The site on this Bacillota acyl carrier protein posed a problem of charge. Its helices were crowded with aspartates and glutamates, around a glycine-rich loop with exposed backbone and a few small hydrophobic patches. An antibody Fv had to meet those acids without burying them unpaired.

Target sequence: MITDVVKGIIAEVIGHGDPNEVSTSMDFEDDLQMDEDDLVEVLEALEAEYDIDLVNLDYSQFKKVKHLISYLKEIL

Starting design: VH: QVQLKQSGAELMKPGASVKISCKATGYDFKREVMEWVKQRPGHGLEWIGEINPKKGIANYNEKFKGKATLTADTSSNTAYMQLSSLTSEDSAVYYCAREEGPETYTEGSNGFAFWGQGTSVTVSS VL: DIQLTQSPASLSASVGETVTITCRASGNIDGRLAWYQQKQGKSPQLLVYNANTLADGVPSRFSGSGSGTQYSLKINSLQPEDFGNYYCQHTELFSSTFGGGTKLELK

Modelled complex:
Amino acid sequence: MITDVVKGIIAEVIGHGDPNEVSTSMDFEDDLQMDEDDLVEVLEALEAEYDIDLVNLDYSQFKKVKHLISYLKEIL
Amino acid sequence: QVQLKQSGAELMKPGASVKISCKATGYDFKREVMEWVKQRPGHGLEWIGEINPKKGIANYNEKFKGKATLTADTSSNTAYMQLSSLTSEDSAVYYCAREEGPETYTEGSNGFAFWGQGTSVTVSS
Amino acid sequence: DIQLTQSPASLSASVGETVTITCRASGNIDGRLAWYQQKQGKSPQLLVYNANTLADGVPSRFSGSGSGTQYSLKINSLQPEDFGNYYCQHTELFSSTFGGGTKLELK
């Protein structure tokens, strides 16, 4: 399920072991302490998982986890 | 094999500062958050805080803000904790620890699977 | 902030007995609870995570259970090596808390 995959990748990128602590309402910067490089790492992992192109997007459109999930659900 | 090796015991005077180390081997040090835990005799375990070695960002238990400073050196795969303005309340064993990473996207470990051997700090009264 | 209350604080038991230690959370933690054993002079060792999943190498006589705010660690048929201290733990992103501990002593 796309939501589960995104949460797992985020947990791995931020160095924590429990994806269920990641909420879709969380802000990447303010709630997850992620910067642009971290978000690129998440996008690269999703590219590998789904064989899609994400890293050439405008990252500013993904402020919250749910924004990324919604985009992925639209294109997948 | 994940291993966390801590520096040796410290005997300190009140008002001094001490810096203890936790050297990590067997995994990509910068990719995993390092946790720090205090154990006083007669008291249980207390979480002090954590350090993200890649970003150099620490999160602290409010009780330890101003007392503990967490840092990491990715070139030596070593995390550090400095305790300032030592008092007898700081006499304890200090541990570094790490979570086990997630096995699947929905199954993770939320416990500290790997622990250092502990560093005893004794502050003379 | 979530607080964990362990009970009992200490417990005396004989080899072969079954004991139960409890951990009560001040709010719902949705099974995000771990249990540790710590023997005298040693580092803590993870026994259970996610409330009811045994860590690798932990004997099956240990079991965790619970949901919501109420959790338990059960040790069936105590062995001599089981005496020591036990702690529950709840972890969130960027924070963690431990219960006050339970000392399990040989009667």
């Amino acid at each position: 399920m796309i939501t589960d995959v995104v949460k797992g990748i985020i947990a791995e990128v931020i160095g924590h072991g429990d994806p269920n602590e990641v909420s879709t309402s969380m802000d990447f910067e303010d709630d997850l302490q992620m910067d642009e490089d971290d978000l690129v790492e998440v996008l690269e992992a999703l590219e590998a998982e789904y064989d899609i192109d994400l890293v050439n997007l405008d990252y500013s459109q993904f402020k919250k986890v749910k924004h990324l999930i919604s985009y992925l659900k639209e294109i997948l | 094999q994940v291993q966390l090796k801590q520096s040796g015991a410290e005997l300190m005077k009140p008002g001094a500062s001490v810096k203890i180390s936790c050297k990590a081997t067997g995994y990509d040090f910068k990719r995993e958050v390092m946790e720090w835990v205090k154990q006083r005799p007669g008291h249980g375990l207390e979480w002090i805080g954590e350090i993200n070695p890649k970003k150099g960002i620490a999160n602290y238990n409010e009780k330890f803000k101003g007392k503990a400073t967490l840092t990491a050196d990715t070139s030596s795969n070593t995390a550090y904790m400095q305790l300032s303005s030592l008092t007898s309340e700081d006499s304890a064993v200090y541990y570094c620890a790490r979570e086990e990473g997630p096995e699947t996207y929905t199954e993770g470990s939320n416990g500290f699977a790997f622990w250092g051997q502990g560093t005893s700090v004794t502050v003379s009264s | 902030d979530i607080q964990l209350t362990q009970s009992p604080a200490s417990l005396s038991a004989s080899v072969g007995e079954t004991v139960t230690i409890t951990c009560r959370a001040s709010g719902n933690i949705d099974g995000r609870l771990a249990w540790y054993q710590q023997k005298q002079g040693k580092s803590p060792q993870l026994l259970v995570y996610n409330a009811n999943t045994l860590a690798d190498g932990v004997p099956s006589r240990f079991s965790g259970s619970g949901s919501g705010t109420q959790y338990s660690l059960k040790i069936n048929s105590l062995q001599p090596e089981d005496f020591g201290n036990y702690y529950c733990q709840h972890t969130e992103l960027f924070s963690s808390t431990f219960g006050g501990g339970t000392k399990l002593e040989l009667k």

All binding outcomes here were computed from the interfaces of predicted structures, and neither structures nor outcomes were measured. Numbering runs sequentially along each chain.

At the start, heavy-chain R31, K54 and K55 formed salt bridges with the target's D35, D38 and E41 cluster. Heavy-chain V33, E99 and S109 hydrogen-bonded to the target backbone at G15 and G17, while light-chain L93 and F94 supplied nonpolar contact.

## Candidate 1

Heavy-chain N110->L was predicted to destabilize the complex greatly. This CDR-H3 asparagine had rested against target D18, and the variant could not be placed reliably. Leucine probably made a poor neighbour for the carboxylate.

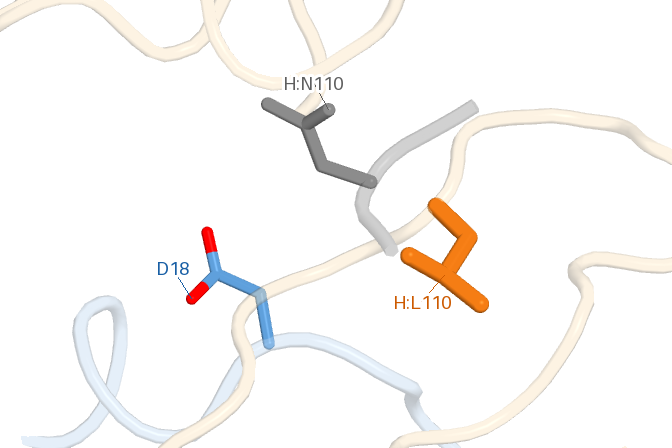
Heavy-chain N110->L overlaid on the earlier pose, with the old side chain gray, the new one orange and target D18 blue. Dashes in these pictures mark polar contacts in a single prediction; only those that persist from model to model count as bonds in the text.

## Candidate 2

Heavy-chain E32->Q + heavy-chain N110->K + light-chain L93->R brought a large predicted destabilization. Light-chain L93 had lain against target H16, E21 and M26, heavy-chain N110 against D18, and heavy-chain E32 had grazed G15. No dependable binding mode emerged, suggesting that added positive charge could not replace local fit.

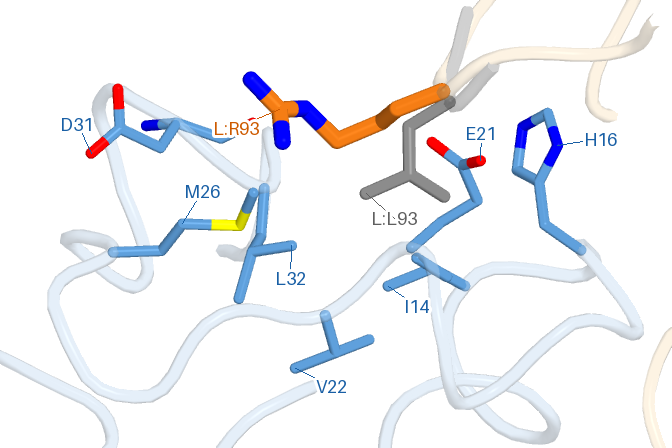
Light-chain L93->R among target residues including H16, E21 and M26.

## Candidate 3

Heavy-chain E103->Y was predicted to stabilize the complex and became the running best. Neither residue at this CDR-H3 position held a steady target contact, so contacts did not explain the gain. Removing a negative charge near an acidic protein may have helped.

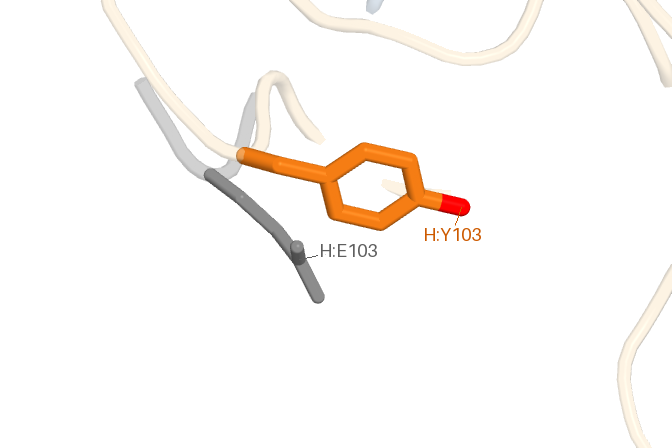
Heavy-chain E103->Y, with no target residue close enough to draw.

## Candidate 4

With heavy-chain S109->H + light-chain L93->R + light-chain F94->W, the modelled complex was strongly destabilized. The serine had bonded backbone to backbone with target G17, while the CDR-L3 pair covered a patch including target I14, M26 and L32. Three larger side chains may have crowded the interface, but the new pose was too uncertain to tell.

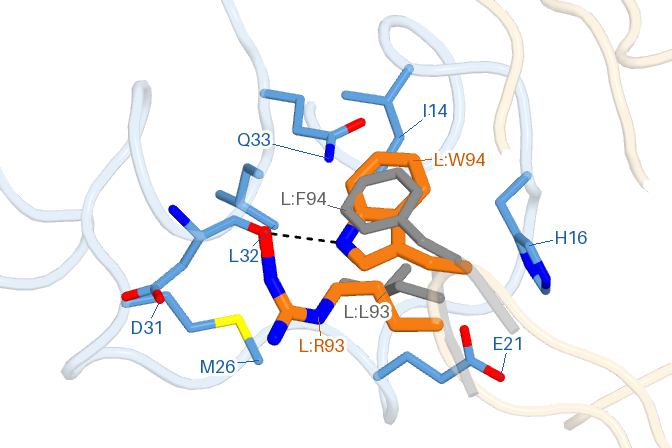
Light-chain L93->R + F94->W near target I14, H16, M26, L32 and Q33.

## Candidate 5

Heavy-chain E32->R + P102->E + E107->G stabilized the predicted complex, and all three were carried forward. Heavy-chain R32 only skimmed target G15 to G17, and G107 stayed marginal to target P19. Proline's packing on target G17 and P19 was lost, as was heavy-chain T106's on target D4. With contacts thinning, the less negative net charge was a plausible explanation.

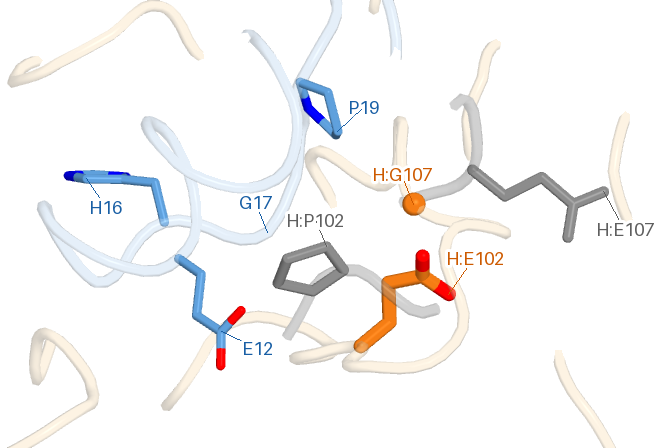
Heavy-chain P102->E + E107->G with target E12, H16, G17 and P19.

## Candidate 6

Heavy-chain I57->R + light-chain R32->N + light-chain T91->K was predicted to stabilize the complex, giving a new running best. In CDR-H2, arginine reached target Q33, which isoleucine had only brushed. Light-chain N32 withdrew from target D18 and E21, and light-chain K91 stayed peripheral.

Elsewhere, heavy-chain R32 gained a hydrogen bond to the target G15 backbone and heavy-chain N110 one to target E21, while heavy-chain E50 lost its bond to target H16. No single substitution could be credited.

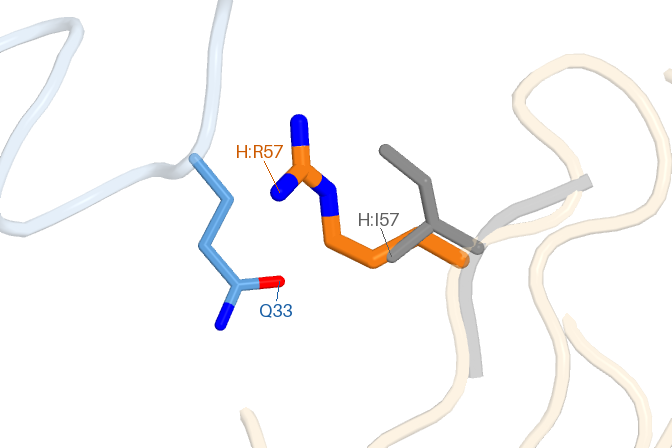
Heavy-chain I57->R beside target Q33.

## Candidate 7

Heavy-chain S109->N left predicted stability about unchanged and was not kept. The backbone bond to target G17 gave way to glancing contact with G17 and D18, and heavy-chain R32 lost its bond to target G15. Both bonds appeared dispensable here.

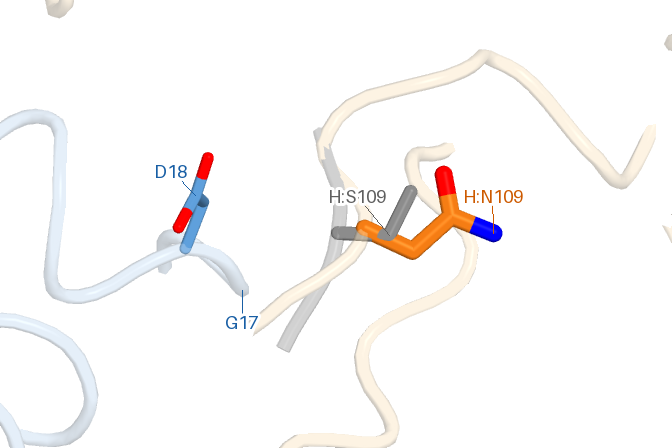
Heavy-chain S109->N beside target G17 and D18.

## Candidate 8

Heavy-chain Y103->R + heavy-chain G107->Y + light-chain F94->E was predicted to destabilize the complex severely. In the running best, heavy-chain Y103 now lay against target I9 and E12, and light-chain F94 against target L32 and Q33. Exchanging both rings for charges probably spoiled that packing, though no trustworthy pose was available to confirm it.

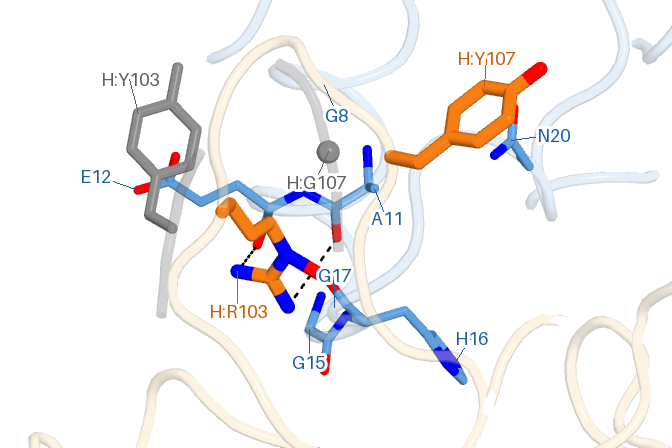
Heavy-chain Y103->R + G107->Y near target residues including G8, E12 and N20.

## Candidate 9

The prediction for heavy-chain E100->R + heavy-chain S109->V + light-chain K91->S was a destabilized complex. The arginine found no steady partner, the valine's backbone bonded to target D18 instead of G17, and the serine grazed target E21. New bonds to target H16 and E21 apparently did not offset the losses, which included heavy-chain R31's salt bridge to target E12.

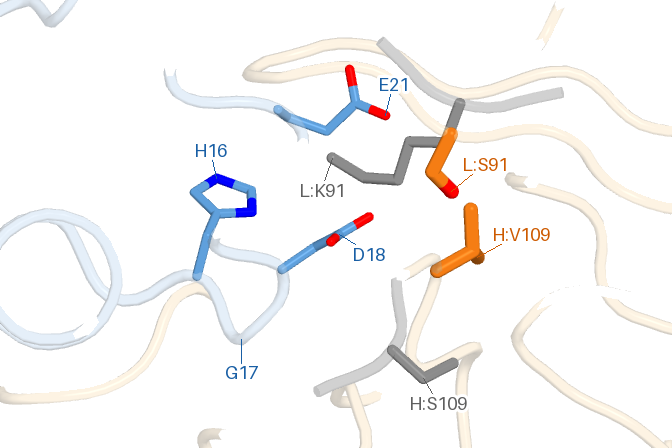
Heavy-chain S109->V + light-chain K91->S with target H16, G17, D18 and E21.

## Candidate 10

Light-chain K91->R made little difference to predicted stability, so lysine stayed. Arginine turned a faint contact with target H16 into a hydrogen bond, and heavy-chain E50 and light-chain N32 also gained bonds. Loss of the bridge from heavy-chain R31 to target E12 may have cancelled the benefit.

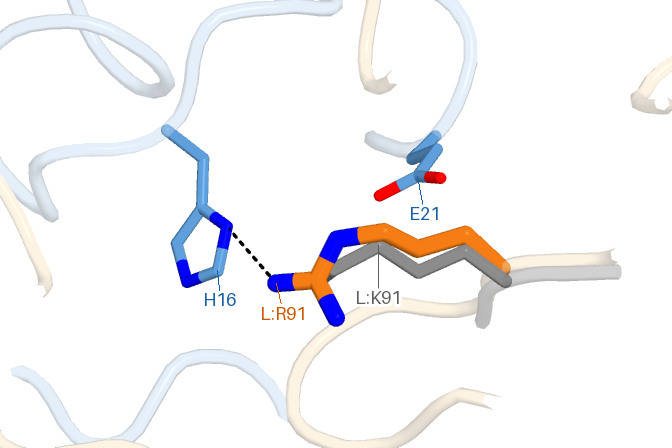
Light-chain K91->R beside target H16 and E21.

## Candidate 11

Light-chain N32->H was predicted to be roughly neutral and was set aside. Unlike asparagine, this CDR-L1 histidine packed against target E21 and hydrogen-bonded to it. Heavy-chain N110 lost its packing on the same glutamate, suggesting that one contact had displaced another.

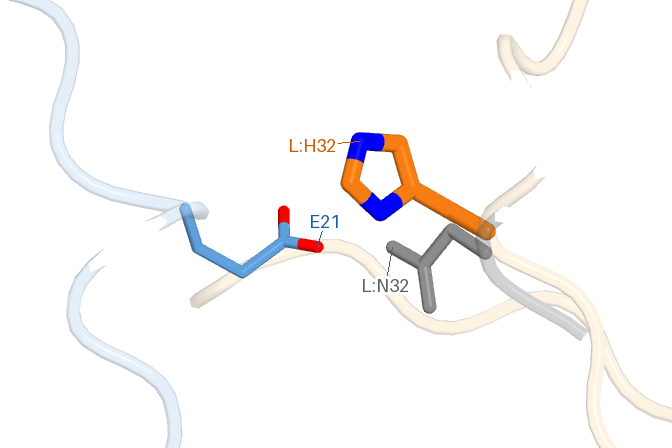
Light-chain N32->H beside target E21.

## Candidate 12

Heavy-chain Y103->F + heavy-chain G107->A + light-chain F94->S sharply destabilized the modelled complex. The new phenylalanine kept target E12 but lost I9, the alanine remained marginal, and the small serine gave up target L32. Heavy-chain R31 and N110 also released target E12 and E21, respectively. Reduced hydrophobic coverage likely contributed.

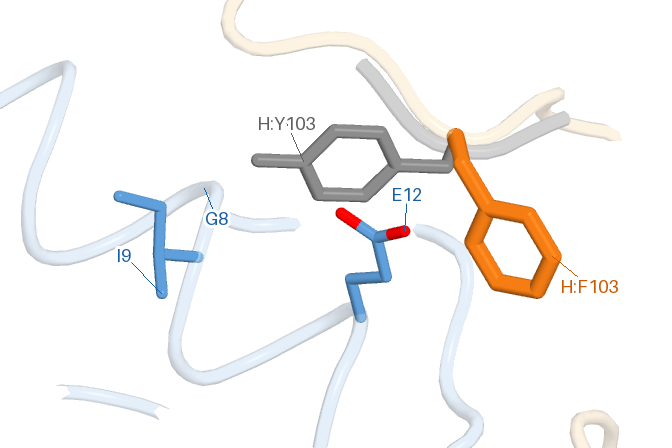
Heavy-chain Y103->F with target G8, I9 and E12.

## Candidate 13

Heavy-chain Y105->D + G107->S + S109->T was predicted to destabilize the complex. Tyrosine had covered target V5 and hydrogen-bonded to target E49, whereas aspartate, shorter and probably repelled, held no steady contact. Threonine preserved the backbone bond to target G17 and the new serine added one to target N20, evidently without compensating.

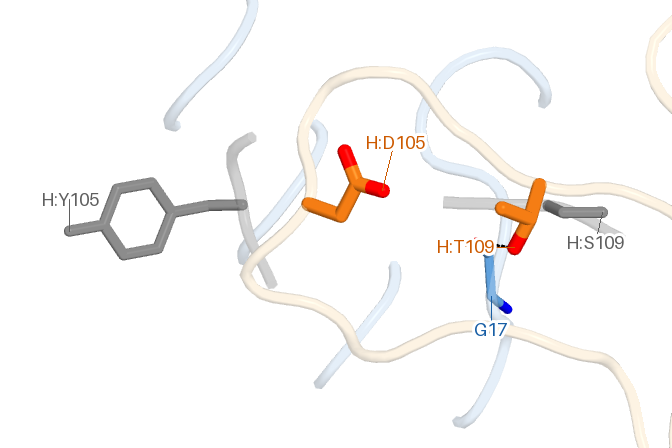
Heavy-chain Y105->D + S109->T near target G17, with the old binder overlaid on the new pose.

## Candidate 14

For heavy-chain E99->H + heavy-chain N110->Q + light-chain N32->Y, the predicted destabilization was large. Histidine lost glutamate's hydrogen bonds to target H16 and the G17 backbone, and glutamine kept target D18 but lost E21. Tyrosine gained contact with target N20. The central polar network seemed to depend on side chains of particular reach and bonding character.

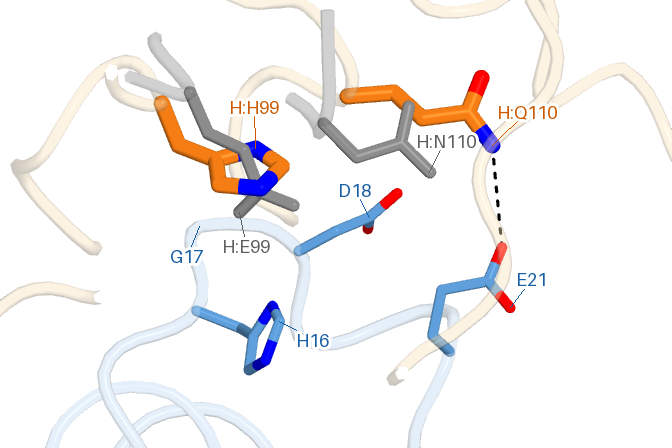
Heavy-chain E99->H + N110->Q with target H16, G17, D18 and E21.

## Candidate 15

Heavy-chain Y103->E + light-chain N50->V + light-chain F94->D was predicted to destabilize the complex greatly. Packing on target I9, L32 and Q33 disappeared, and valine lost asparagine's slight touch on target D18. Two new carboxylates in place of rings probably combined poor coverage with repulsion.

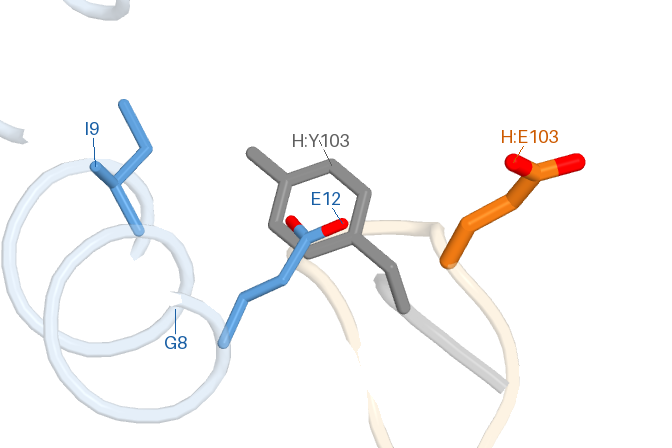
Heavy-chain Y103->E with target G8, I9 and E12.

## Candidate 16

Heavy-chain R57->Y + Y103->R + G107->L left the predicted complex heavily destabilized. The new tyrosine scarcely reached target Q33, arginine retained target E12 without I9, and leucine found no steady partner. Heavy-chain E99 also lost its bond to target H16. An opposite charge beside target E12 was apparently not enough.

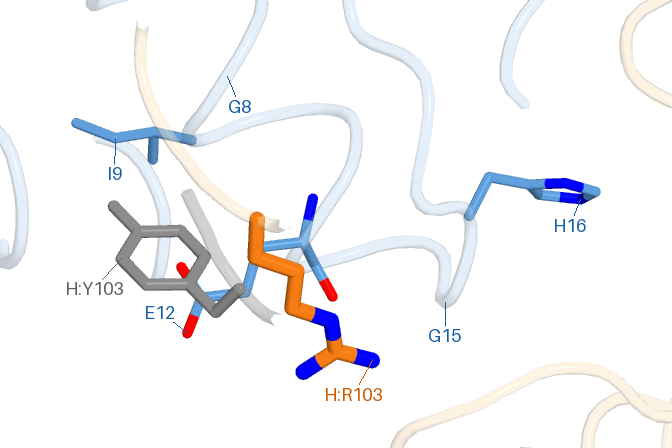
Heavy-chain Y103->R near target residues including I9, E12 and H16.

## Candidate 17

Heavy-chain G107->Y neither clearly stabilized nor destabilized the predicted complex, and glycine stayed. Both residues merely brushed target P19. This tolerance suggested that candidate 8 had suffered mainly from its other substitutions.

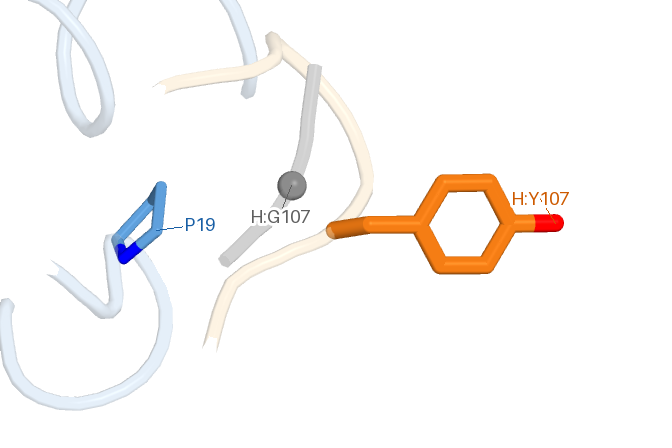
Heavy-chain G107->Y beside target P19.

## The design and the site

The best design overall was candidate 6: VH: QVQLKQSGAELMKPGASVKISCKATGYDFKRRVMEWVKQRPGHGLEWIGEINPKKGRANYNEKFKGKATLTADTSSNTAYMQLSSLTSEDSAVYYCAREEGEYTYTGGSNGFAFWGQGTSVTVSS VL: DIQLTQSPASLSASVGETVTITCRASGNIDGNLAWYQQKQGKSPQLLVYNANTLADGVPSRFSGSGSGTQYSLKINSLQPEDFGNYYCQHKELFSSTFGGGTKLELK

It carried heavy-chain E32->R + I57->R + P102->E + E103->Y + E107->G and light-chain R32->N + T91->K, which together were predicted to stabilize the complex greatly relative to the start.

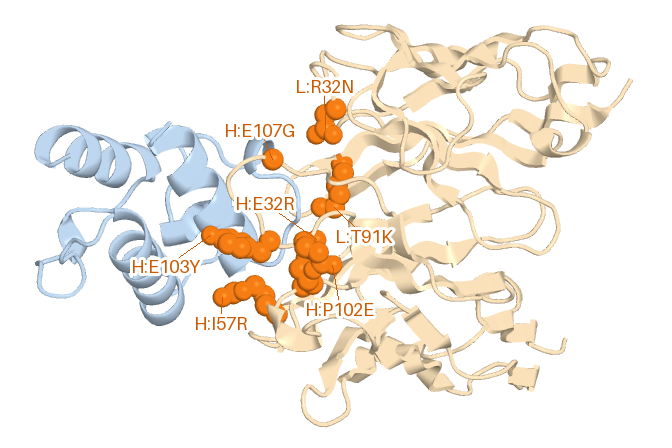
The whole final complex, with the target pale blue, the binder pale orange and side chains changed from the start as orange spheres.

The predictions favored a binder with basic side chains at heavy-chain 31, 54 and 55, facing target E12, D35, D38 and E41, although these positions were never varied. Along the target's G15 to E21 stretch, they favored heavy-chain V33's backbone pairing and the polar side chains of heavy-chain E99 and N110. Nonpolar patches were best served by heavy-chain Y103 on target I9, heavy-chain Y105 on target V5, and light-chain L93 and F94 on target I14 and L32. Among these preferences, only heavy-chain Y103 and N110 were isolated by single substitutions.

Heavy-chain 107 and 109 and light-chain 32 and 91 each tolerated a substitution, but extra hydrogen bonds there brought no predicted gain. The predictions disfavored leucine at heavy-chain 110, and combinations that replaced the packing residues with small or charged ones, even arginine against this acidic target.